Swapping side chains on a minibinder for an ArsR-type protein

Our target is an HTH arsR-type domain-containing protein from Thermodesulfobacteriales.

Target sequence: MKWSKEAWRKVAVVEHRILRALEEGPKSVPELAEALKLSPEEVLLAVSGLLRSKKIEPQPKSRRERFFRYGLKETSEKVRGLEK

Starting binder: MNMLEFIEFLMKLLEKALKKVPKKSRKELEDALEFLRNVRRGYKELIEWYKEKGASEEEAEAAAGSSELVTEILKERVMEAIFEAMKANAKNQ

This is the structural model for those sequences.
């Protein structure tokens, strides 16, 4: 299915902003929404896309946390490539 | 069907597909199930967040889960996983 170029470009922009914010450390959907001044719905849409493309992963949640945090996903192949 | 019910439906499709392939050909199906679990978790958390702010169940589900773009992301991932599992199964035979 084809989406409007405007809608798809907005998702890609939010995904990029999320990836940059996660360089500081794992963040939950509400934390990302606050940091980026976006609605939690907008963040969850972008998080879904980043999960699909395997660029982020959920972190273990402590009992004090209500929300899972997401962190940048590094693969063994990518790390090995950088070393070589 | 709401977003959580749709995710559950897609998860059932993936589980049926898992039964049709040997364990060595299941990686993409298992990855897609994990993806769906993560998205489902996000929607459950968001729905609860809206309910804590005073929304009804119906209002929370509407606010959290009405995006056609998310639906498309979910469908494409499931179709991709089934296709890759079939391709891997053919290669392993």
């Amino acid at each position: 299915m084809k989406w409007s170029k405007e809608a798809w470009r907005k998702v890609a922009v939010v995904e990029h902003r999320i990836l940059r914010a996660l360089e500081e450390g794992p963040k939950s959907v509400p934390e990302l929404a606050e940091a980026l001044k976006l609605s939690p719905e907008e963040v969850l849409l972008a998080v879904s896309g980043l999960l699909r493309s395997k660029k982020i992963e959920p972190q273990p949640k402590s009992r004090r946390e209500r929300f899972f945090r997401y962190g940048l996903k590094e693969t063994s192949e990518k790390v090995r490539g950088l070393e070589k | 069907m709401n977003m959580l019910e749709f995710i559950e439906f897609l998860m059932k499709l993936l589980e049926k597909a898992l039964k049709k392939v040997p364990k060595k050909s299941r990686k993409e199906l298992e990855d897609a199930l994990e993806f769906l679990r993560n998205v489902r978790r996000g929607y459950k958390e968001l729905i609860e967040w809206y309910k804590e702010k005073g929304a009804s169940e119906e209002e929370a589900e509407a606010a959290a889960g009405s995006s056609e773009l998310v639906t498309e992301i979910l469908k494409e991932r499931v179709m991709e996983a089934i296709f890759e599992a079939m391709k891997a199964n053919a290669k392993n035979q």

Every structure and outcome here is a computed prediction, with no experiment to confirm it.

1. With I73T introduced, the binder's predicted affinity falls steeply. Its Ile73 rests against the target's Arg52, whereas the mutant finds no reliable pose. Threonine is smaller and polar, so I infer that this position needs hydrocarbon bulk.

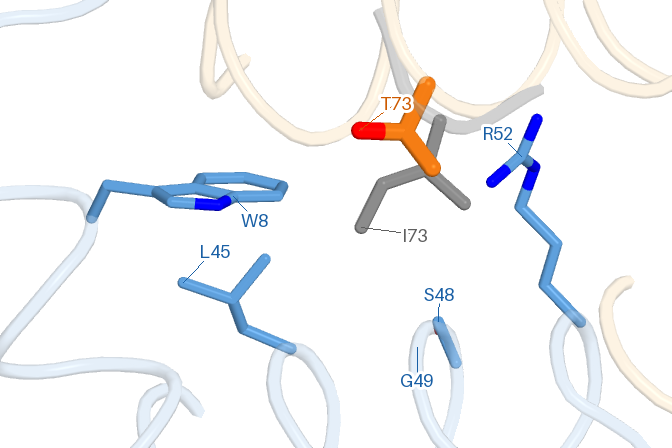
I73T overlaid on the earlier pose near Trp8, Leu45 and Arg52, with the old side chain gray, the new one orange and target residues blue. The close-ups each come from a single predicted structure, whose polar contacts are dashed; the text follows the consensus of the predictions, so the two can differ.

2. For the E72R mutant, modelled binding weakens. The binder's Glu72 lies against the target's Met1 and Trp3, and with arginine the docking becomes uncertain. The contacts don't tell us why.

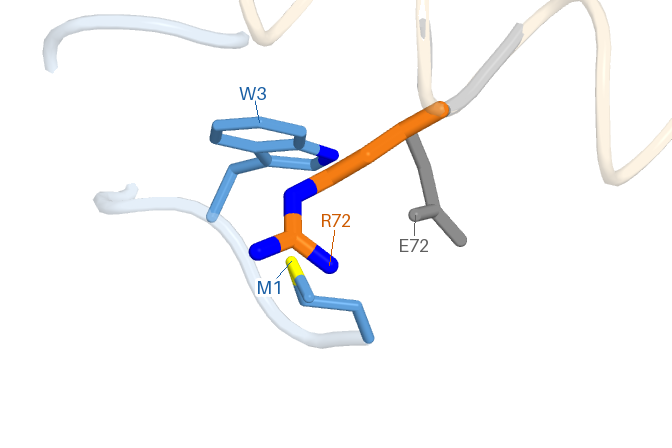
E72R overlaid on the earlier pose, beside the target's Met1 and Trp3.

3. E80R likely gives us a far poorer binder than the incumbent, our best design so far. The binder's Glu80 forms a salt bridge with the target's Arg52. Reversing the charge presumably turns attraction into repulsion, and no dependable pose emerges.

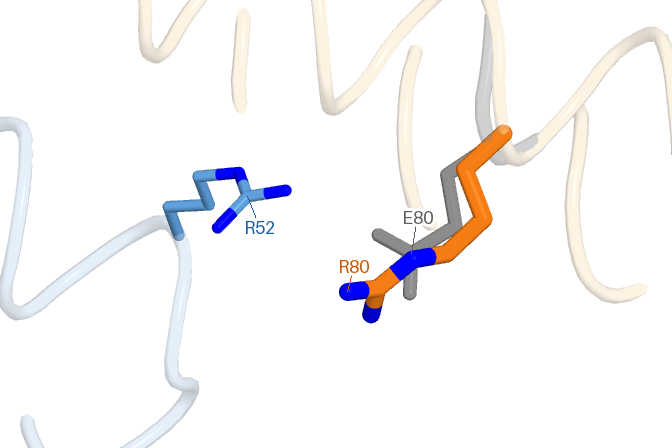
E80R overlaid on the earlier pose, beside the target's Arg52.

4. We would expect the V39Y and T71I mutant to bind more tightly, and it becomes the incumbent. The binder's Val39, on helix 2, touches only the target's Ser48. Tyrosine reaches Leu44 and Leu45 too, and adds a backbone hydrogen bond with Ser48. Binder position 71 makes no lasting contact either way. The pose shifts, and Glu34 replaces Asp31 as the binder's salt-bridge partner for the target's Lys54. A ring covering two leucines is a plausible explanation, but the swaps arrive together.

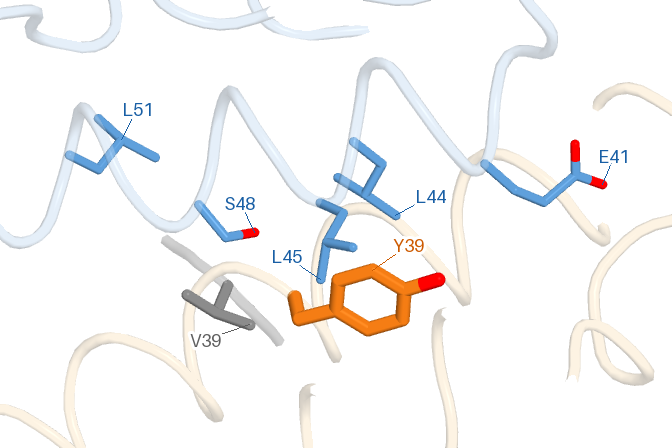
V39Y with the target's Leu44, Leu45 and Ser48.

5. Once A64N and I73E are in, the binder is predicted to hold on more loosely. Its position 64 only grazes the target's Glu41, before and after. Its Ile73, in the shifted pose, nestles against the target's Ala7, Trp8 and Leu45, and glutamate keeps only Leu45. A charge probably suits this oily patch poorly.

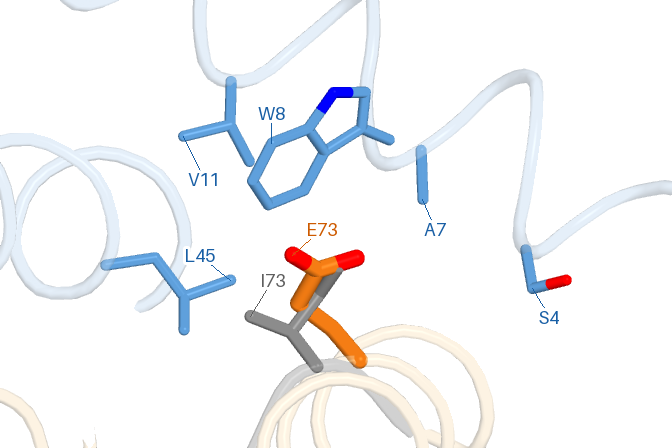
I73E with the target's Ala7, Trp8 and Leu45.

6. With L74I and E76D, computed affinity drops. Binder position 74 loses its faint touch on the target's Leu45. The binder's Glu76 hydrogen-bonds to the target's Ser4 and Trp8, while aspartate just leans on Trp3. One carbon shorter, it may be unable to reach those partners.

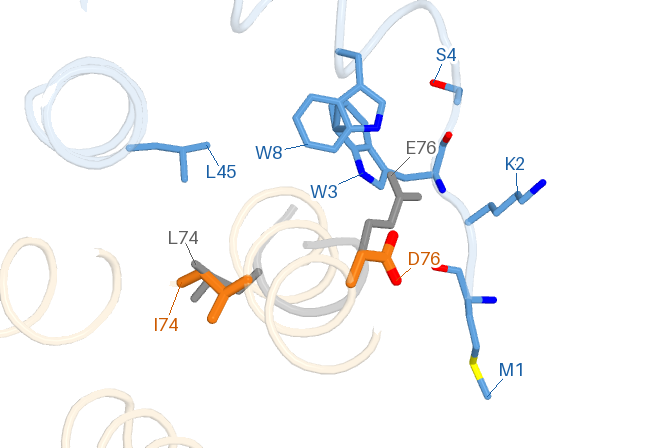
E76D and L74I with the target's Trp3, Ser4, Trp8 and Leu45.

7. For E45T, predicted binding strength shrinks sharply. Like the binder's Glu45, threonine touches the target's Phe67, and it even adds Arg66. But farther along helix 2, the salt bridge to the target's Lys54 disappears, as do the contacts that Asn38 and the Tyr39 backbone make with its Ser48. Perhaps the short, branched side chain changes how the whole helix sits.

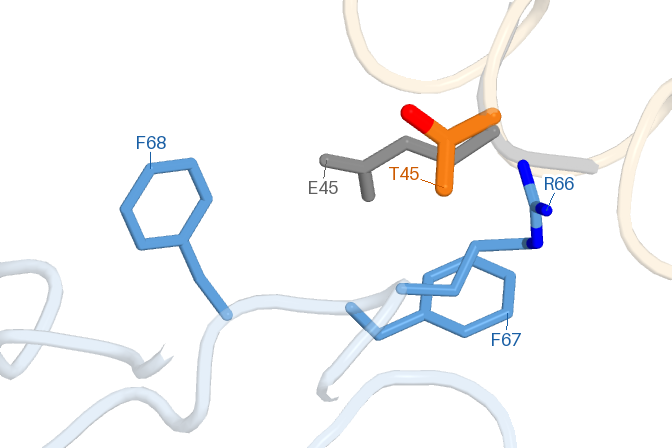
E45T with the target's Arg66, Phe67 and Phe68.

8. R41E with L74R likely makes a much poorer binder. The binder's Arg41 lies on the target's Phe68 and hydrogen-bonds to its Tyr70, while Leu74 just brushes the target's Leu45. The mutant has no trustworthy pose. Losing arginine's reach and hydrogen-bond donors could explain that, as could a new charge near a leucine.

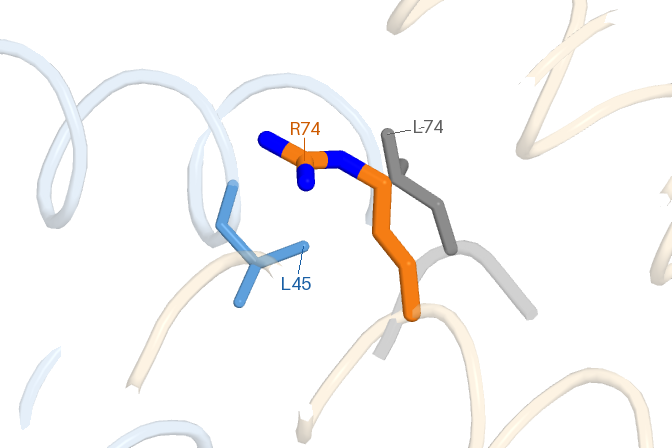
L74R with the target's Leu45.

9. We would expect Y50I with E76Y to bind far more weakly. The binder's Tyr50 hydrogen-bonds to the target's Glu41, and its Glu76 to the target's Ser4 and Trp8. Isoleucine has no hydroxyl, and tyrosine is a poor stand-in for a carboxylate. Either loss may be why the mutant fails to dock convincingly.

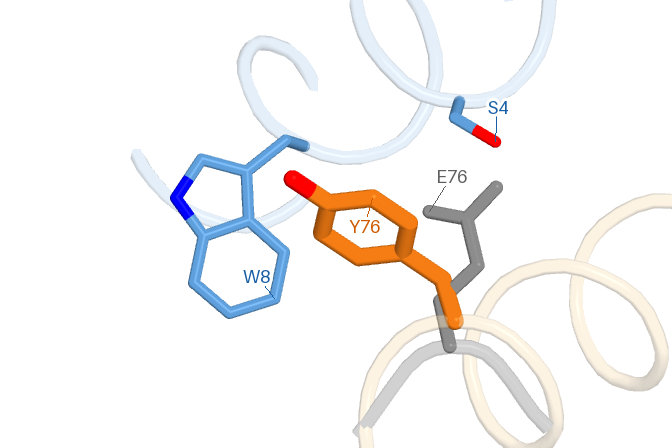
E76Y with the target's Ser4 and Trp8.

10. Once E45W and E52A are in, modelled binding is much looser. The binder's Glu45 sits on the target's Phe67, and its Glu52 pairs with the target's Arg66. No clear pose survives. Tryptophan may crowd this loop, or alanine may leave it uncovered, and we can't separate the two.

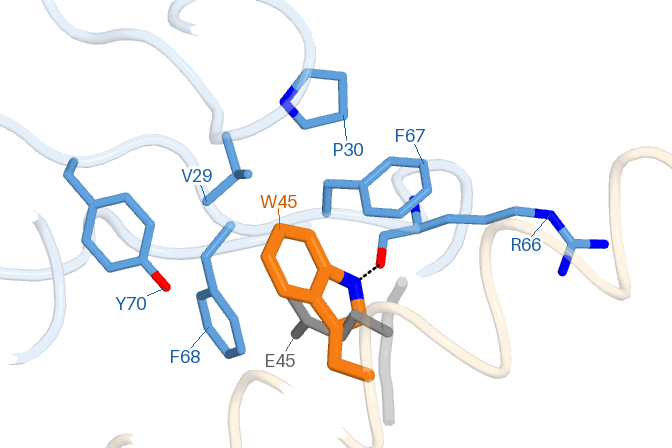
E45W with the target's Arg66, Phe67, Phe68 and Tyr70.

11. With E72K, predicted affinity rises, and we have a new incumbent. The binder's Glu72 now only skims the target's Trp3 and Ser4, whereas lysine settles against Ser4. Its helix 4 neighbours gain contacts too: Leu69 with the target's Glu42, Val70 with Leu45, and Glu76 with Trp3, although Arg41 leaves the target's Phe68. Helix 4 seems better seated. Remember that arginine fared worse here in the starting design, so positive charge alone is a doubtful explanation.

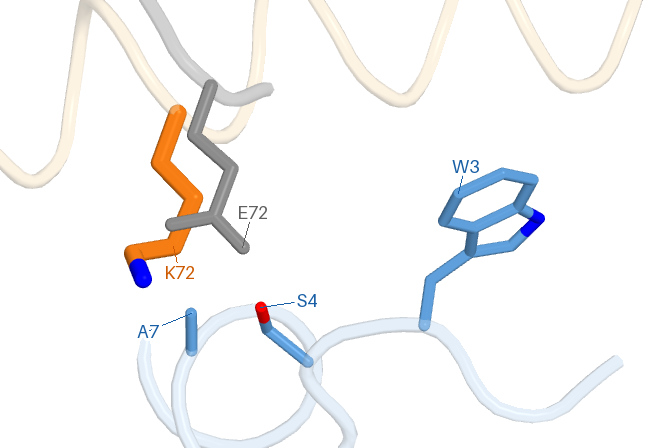
E72K with the target's Trp3, Ser4 and Ala7.

12. For Y39V with A63L, computed binding weakens greatly, and the pose is unresolved. Returning to valine removes the binder's ring from the target's Leu44, Leu45 and Ser48. That fits a role for tyrosine, but leucine also adds bulk where the binder's Ala63 only just meets the target's Glu41.

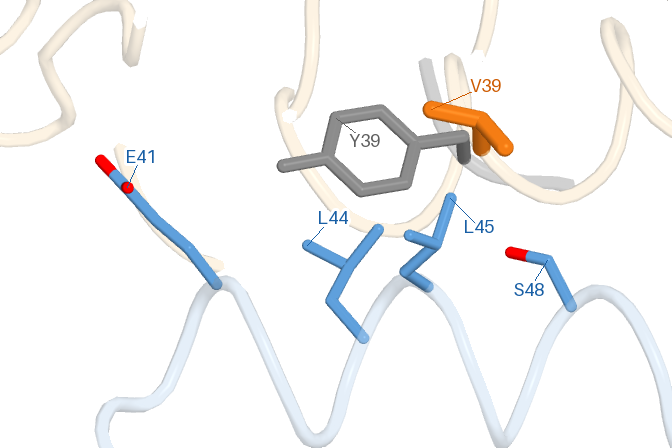
Y39V with the target's Leu44, Leu45 and Ser48.

13. F35L likely yields a far poorer binder than the incumbent. The binder's Phe35 spans the target's Leu45, Ser48, Gly49 and Arg52. Leucine keeps only Ser48, and the neighbouring Tyr39 stops packing against that serine. Glycine leaves a shallow opening on a helix, which a flat ring probably covers better.

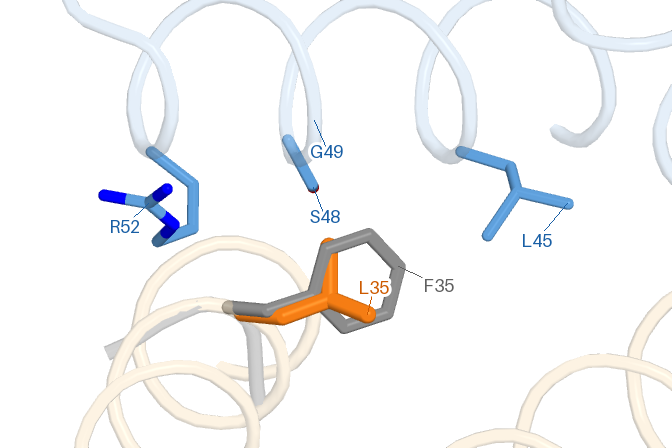
F35L with the target's Leu45, Ser48, Gly49 and Arg52.

14. We would expect Y39F to bind much more weakly. Phenylalanine keeps the target's Leu44 and Leu45 and the backbone hydrogen bond, but no longer packs against Ser48. The binder's Arg41 also loses its bond to the target's Tyr70, and its Leu69 leaves the target's Glu42. Only a hydroxyl has gone, and it has no evident hydrogen-bond partner, so the contacts only partly explain a loss this large.

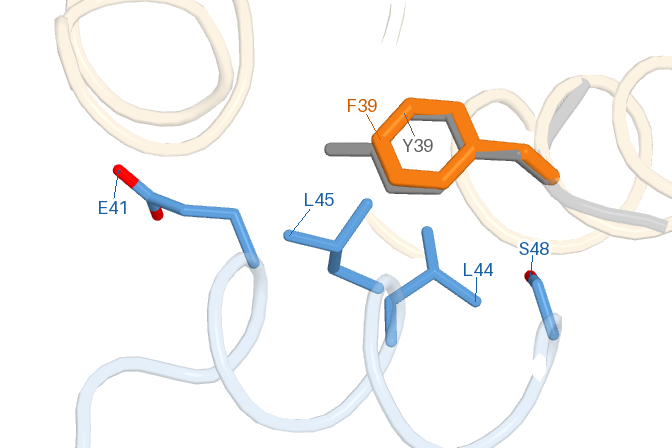
Y39F with the target's Glu41, Leu44, Leu45 and Ser48.

15. Once E52M and V70A are in, the binder is predicted to grip more tightly, and this mutant becomes the incumbent. Methionine gives up the salt bridge to the target's Arg66 and lies against both Arg66 and Phe67. Alanine keeps the target's Leu45 but releases Glu41. Meanwhile the binder's Arg41 and Glu45 engage the target's Phe68, and its Tyr50 hydrogen-bonds to the target's Glu41, though Phe35 slips off Leu45. Better packing on the loop, more room near Glu41, or both could be responsible.

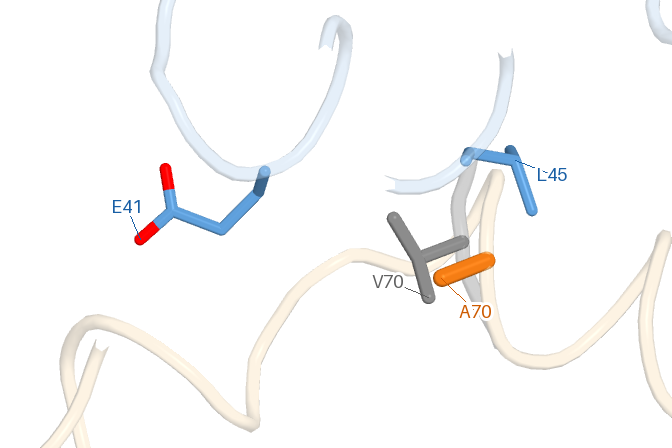
V70A with the target's Glu41 and Leu45.

16. With I73V, modelled affinity falls. The binder's Ile73 touches the target's Ala7, Trp8, Val11 and Leu45, but valine reaches only Leu45. The binder's Glu76 also loses its bond to the target's Ser4 backbone. Valine is still nonpolar, so this patch seems to need size as well.

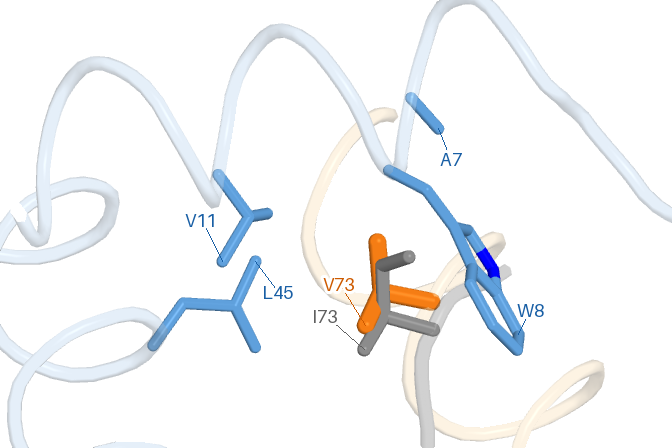
I73V with the target's Ala7, Trp8, Val11 and Leu45.

17. For F35L with Y43F, predicted binding strength declines. Leucine retains the target's Ser48 and Arg52 but misses Gly49, and the binder's Phe83 leaves the target's Met1. Either ring at binder position 43 scarcely meets the target's Leu44, so I suspect position 35.

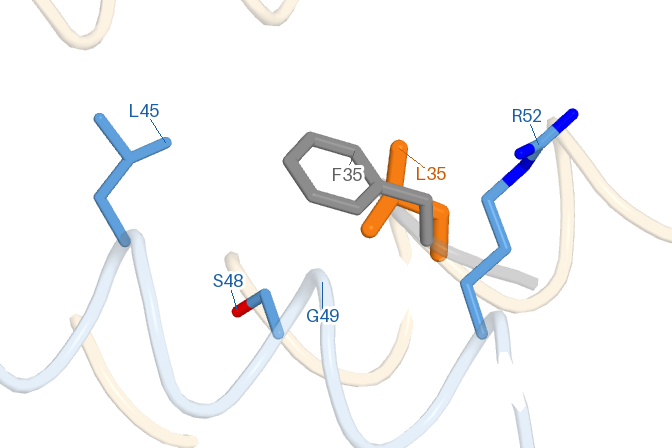
F35L with the target's Ser48, Gly49 and Arg52.

18. F35L alone, on this incumbent, likely makes a poorer binder. Again leucine misses the target's Gly49, and the binder loses its touch on the target's Met1 and its bond to the Ser4 backbone. So this swap is enough for a predicted loss, without Y43F.

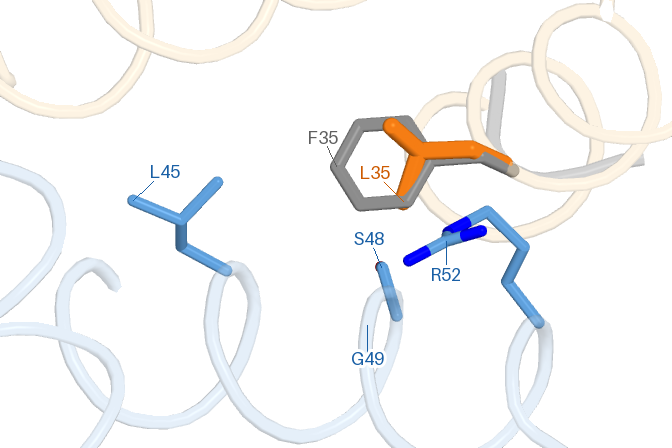
F35L with the target's Leu45, Ser48, Gly49 and Arg52.

19. We would expect K24E with F35L to bind more weakly than the incumbent. Binder position 24 sits in a loop, with no persistent target contact under either charge. Leucine once more leaves the target's Gly49 uncovered, and the binder's Asp31 comes off the target's Arg52. The missing ring is the likelier cause.

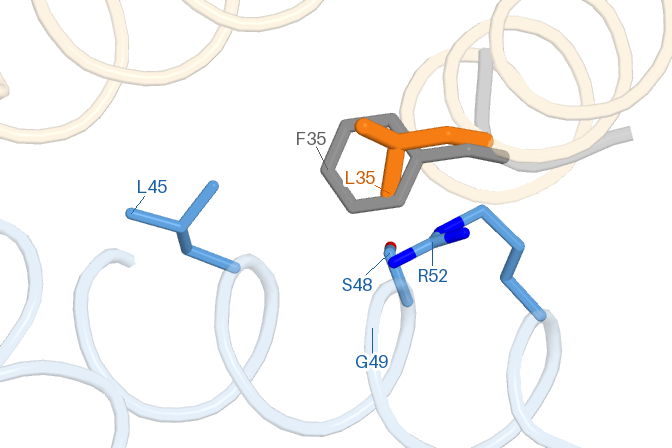
F35L beside the target's Ser48, Gly49 and Arg52.

Our best design, then, is mutant 15, carrying V39Y, E52M, V70A, T71I and E72K. Its interface is modelled with confidence, and it is predicted to bind far better than the starting design.

Final binder: MNMLEFIEFLMKLLEKALKKVPKKSRKELEDALEFLRNYRRGYKELIEWYKMKGASEEEAEAAAGSSELAIKILKERVMEAIFEAMKANAKNQ

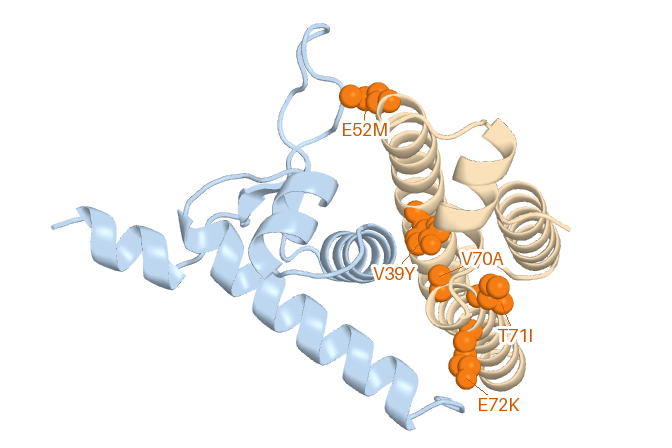
The final complex, with the target pale blue, the binder pale orange and side chains that differ from the start as orange spheres.

So what does this target want? The predictions favor two binder helices covering the surface around its Leu45. On helix 2, they favor phenylalanine at 35 over the target's Gly49, and tyrosine specifically at 39 against its Leu44, Leu45 and Ser48. On helix 4, they favor a full-sized isoleucine at 73 against the target's Ala7, Trp8, Val11 and Leu45, with lysine at 72 beside its Ser4.

Around that core, they favor keeping the binder's Glu45 against the target's Phe67 and Phe68. Evidence from paired swaps, which is less certain, supports binder Arg41, Tyr50 and Glu76 for hydrogen bonds, methionine at 52 on the target's loop, and alanine at 70. Binder acids, finally Glu28 and Glu34, pair with the target's Arg52 and Lys54.

The predictions argue against shrinking binder positions 35, 39 or 73, making 73 polar, shortening the glutamates at 45 or probably 76, and turning an acid that faces the target's Arg52 into a base. Even a swap that removes a single atom or two can be costly in these models.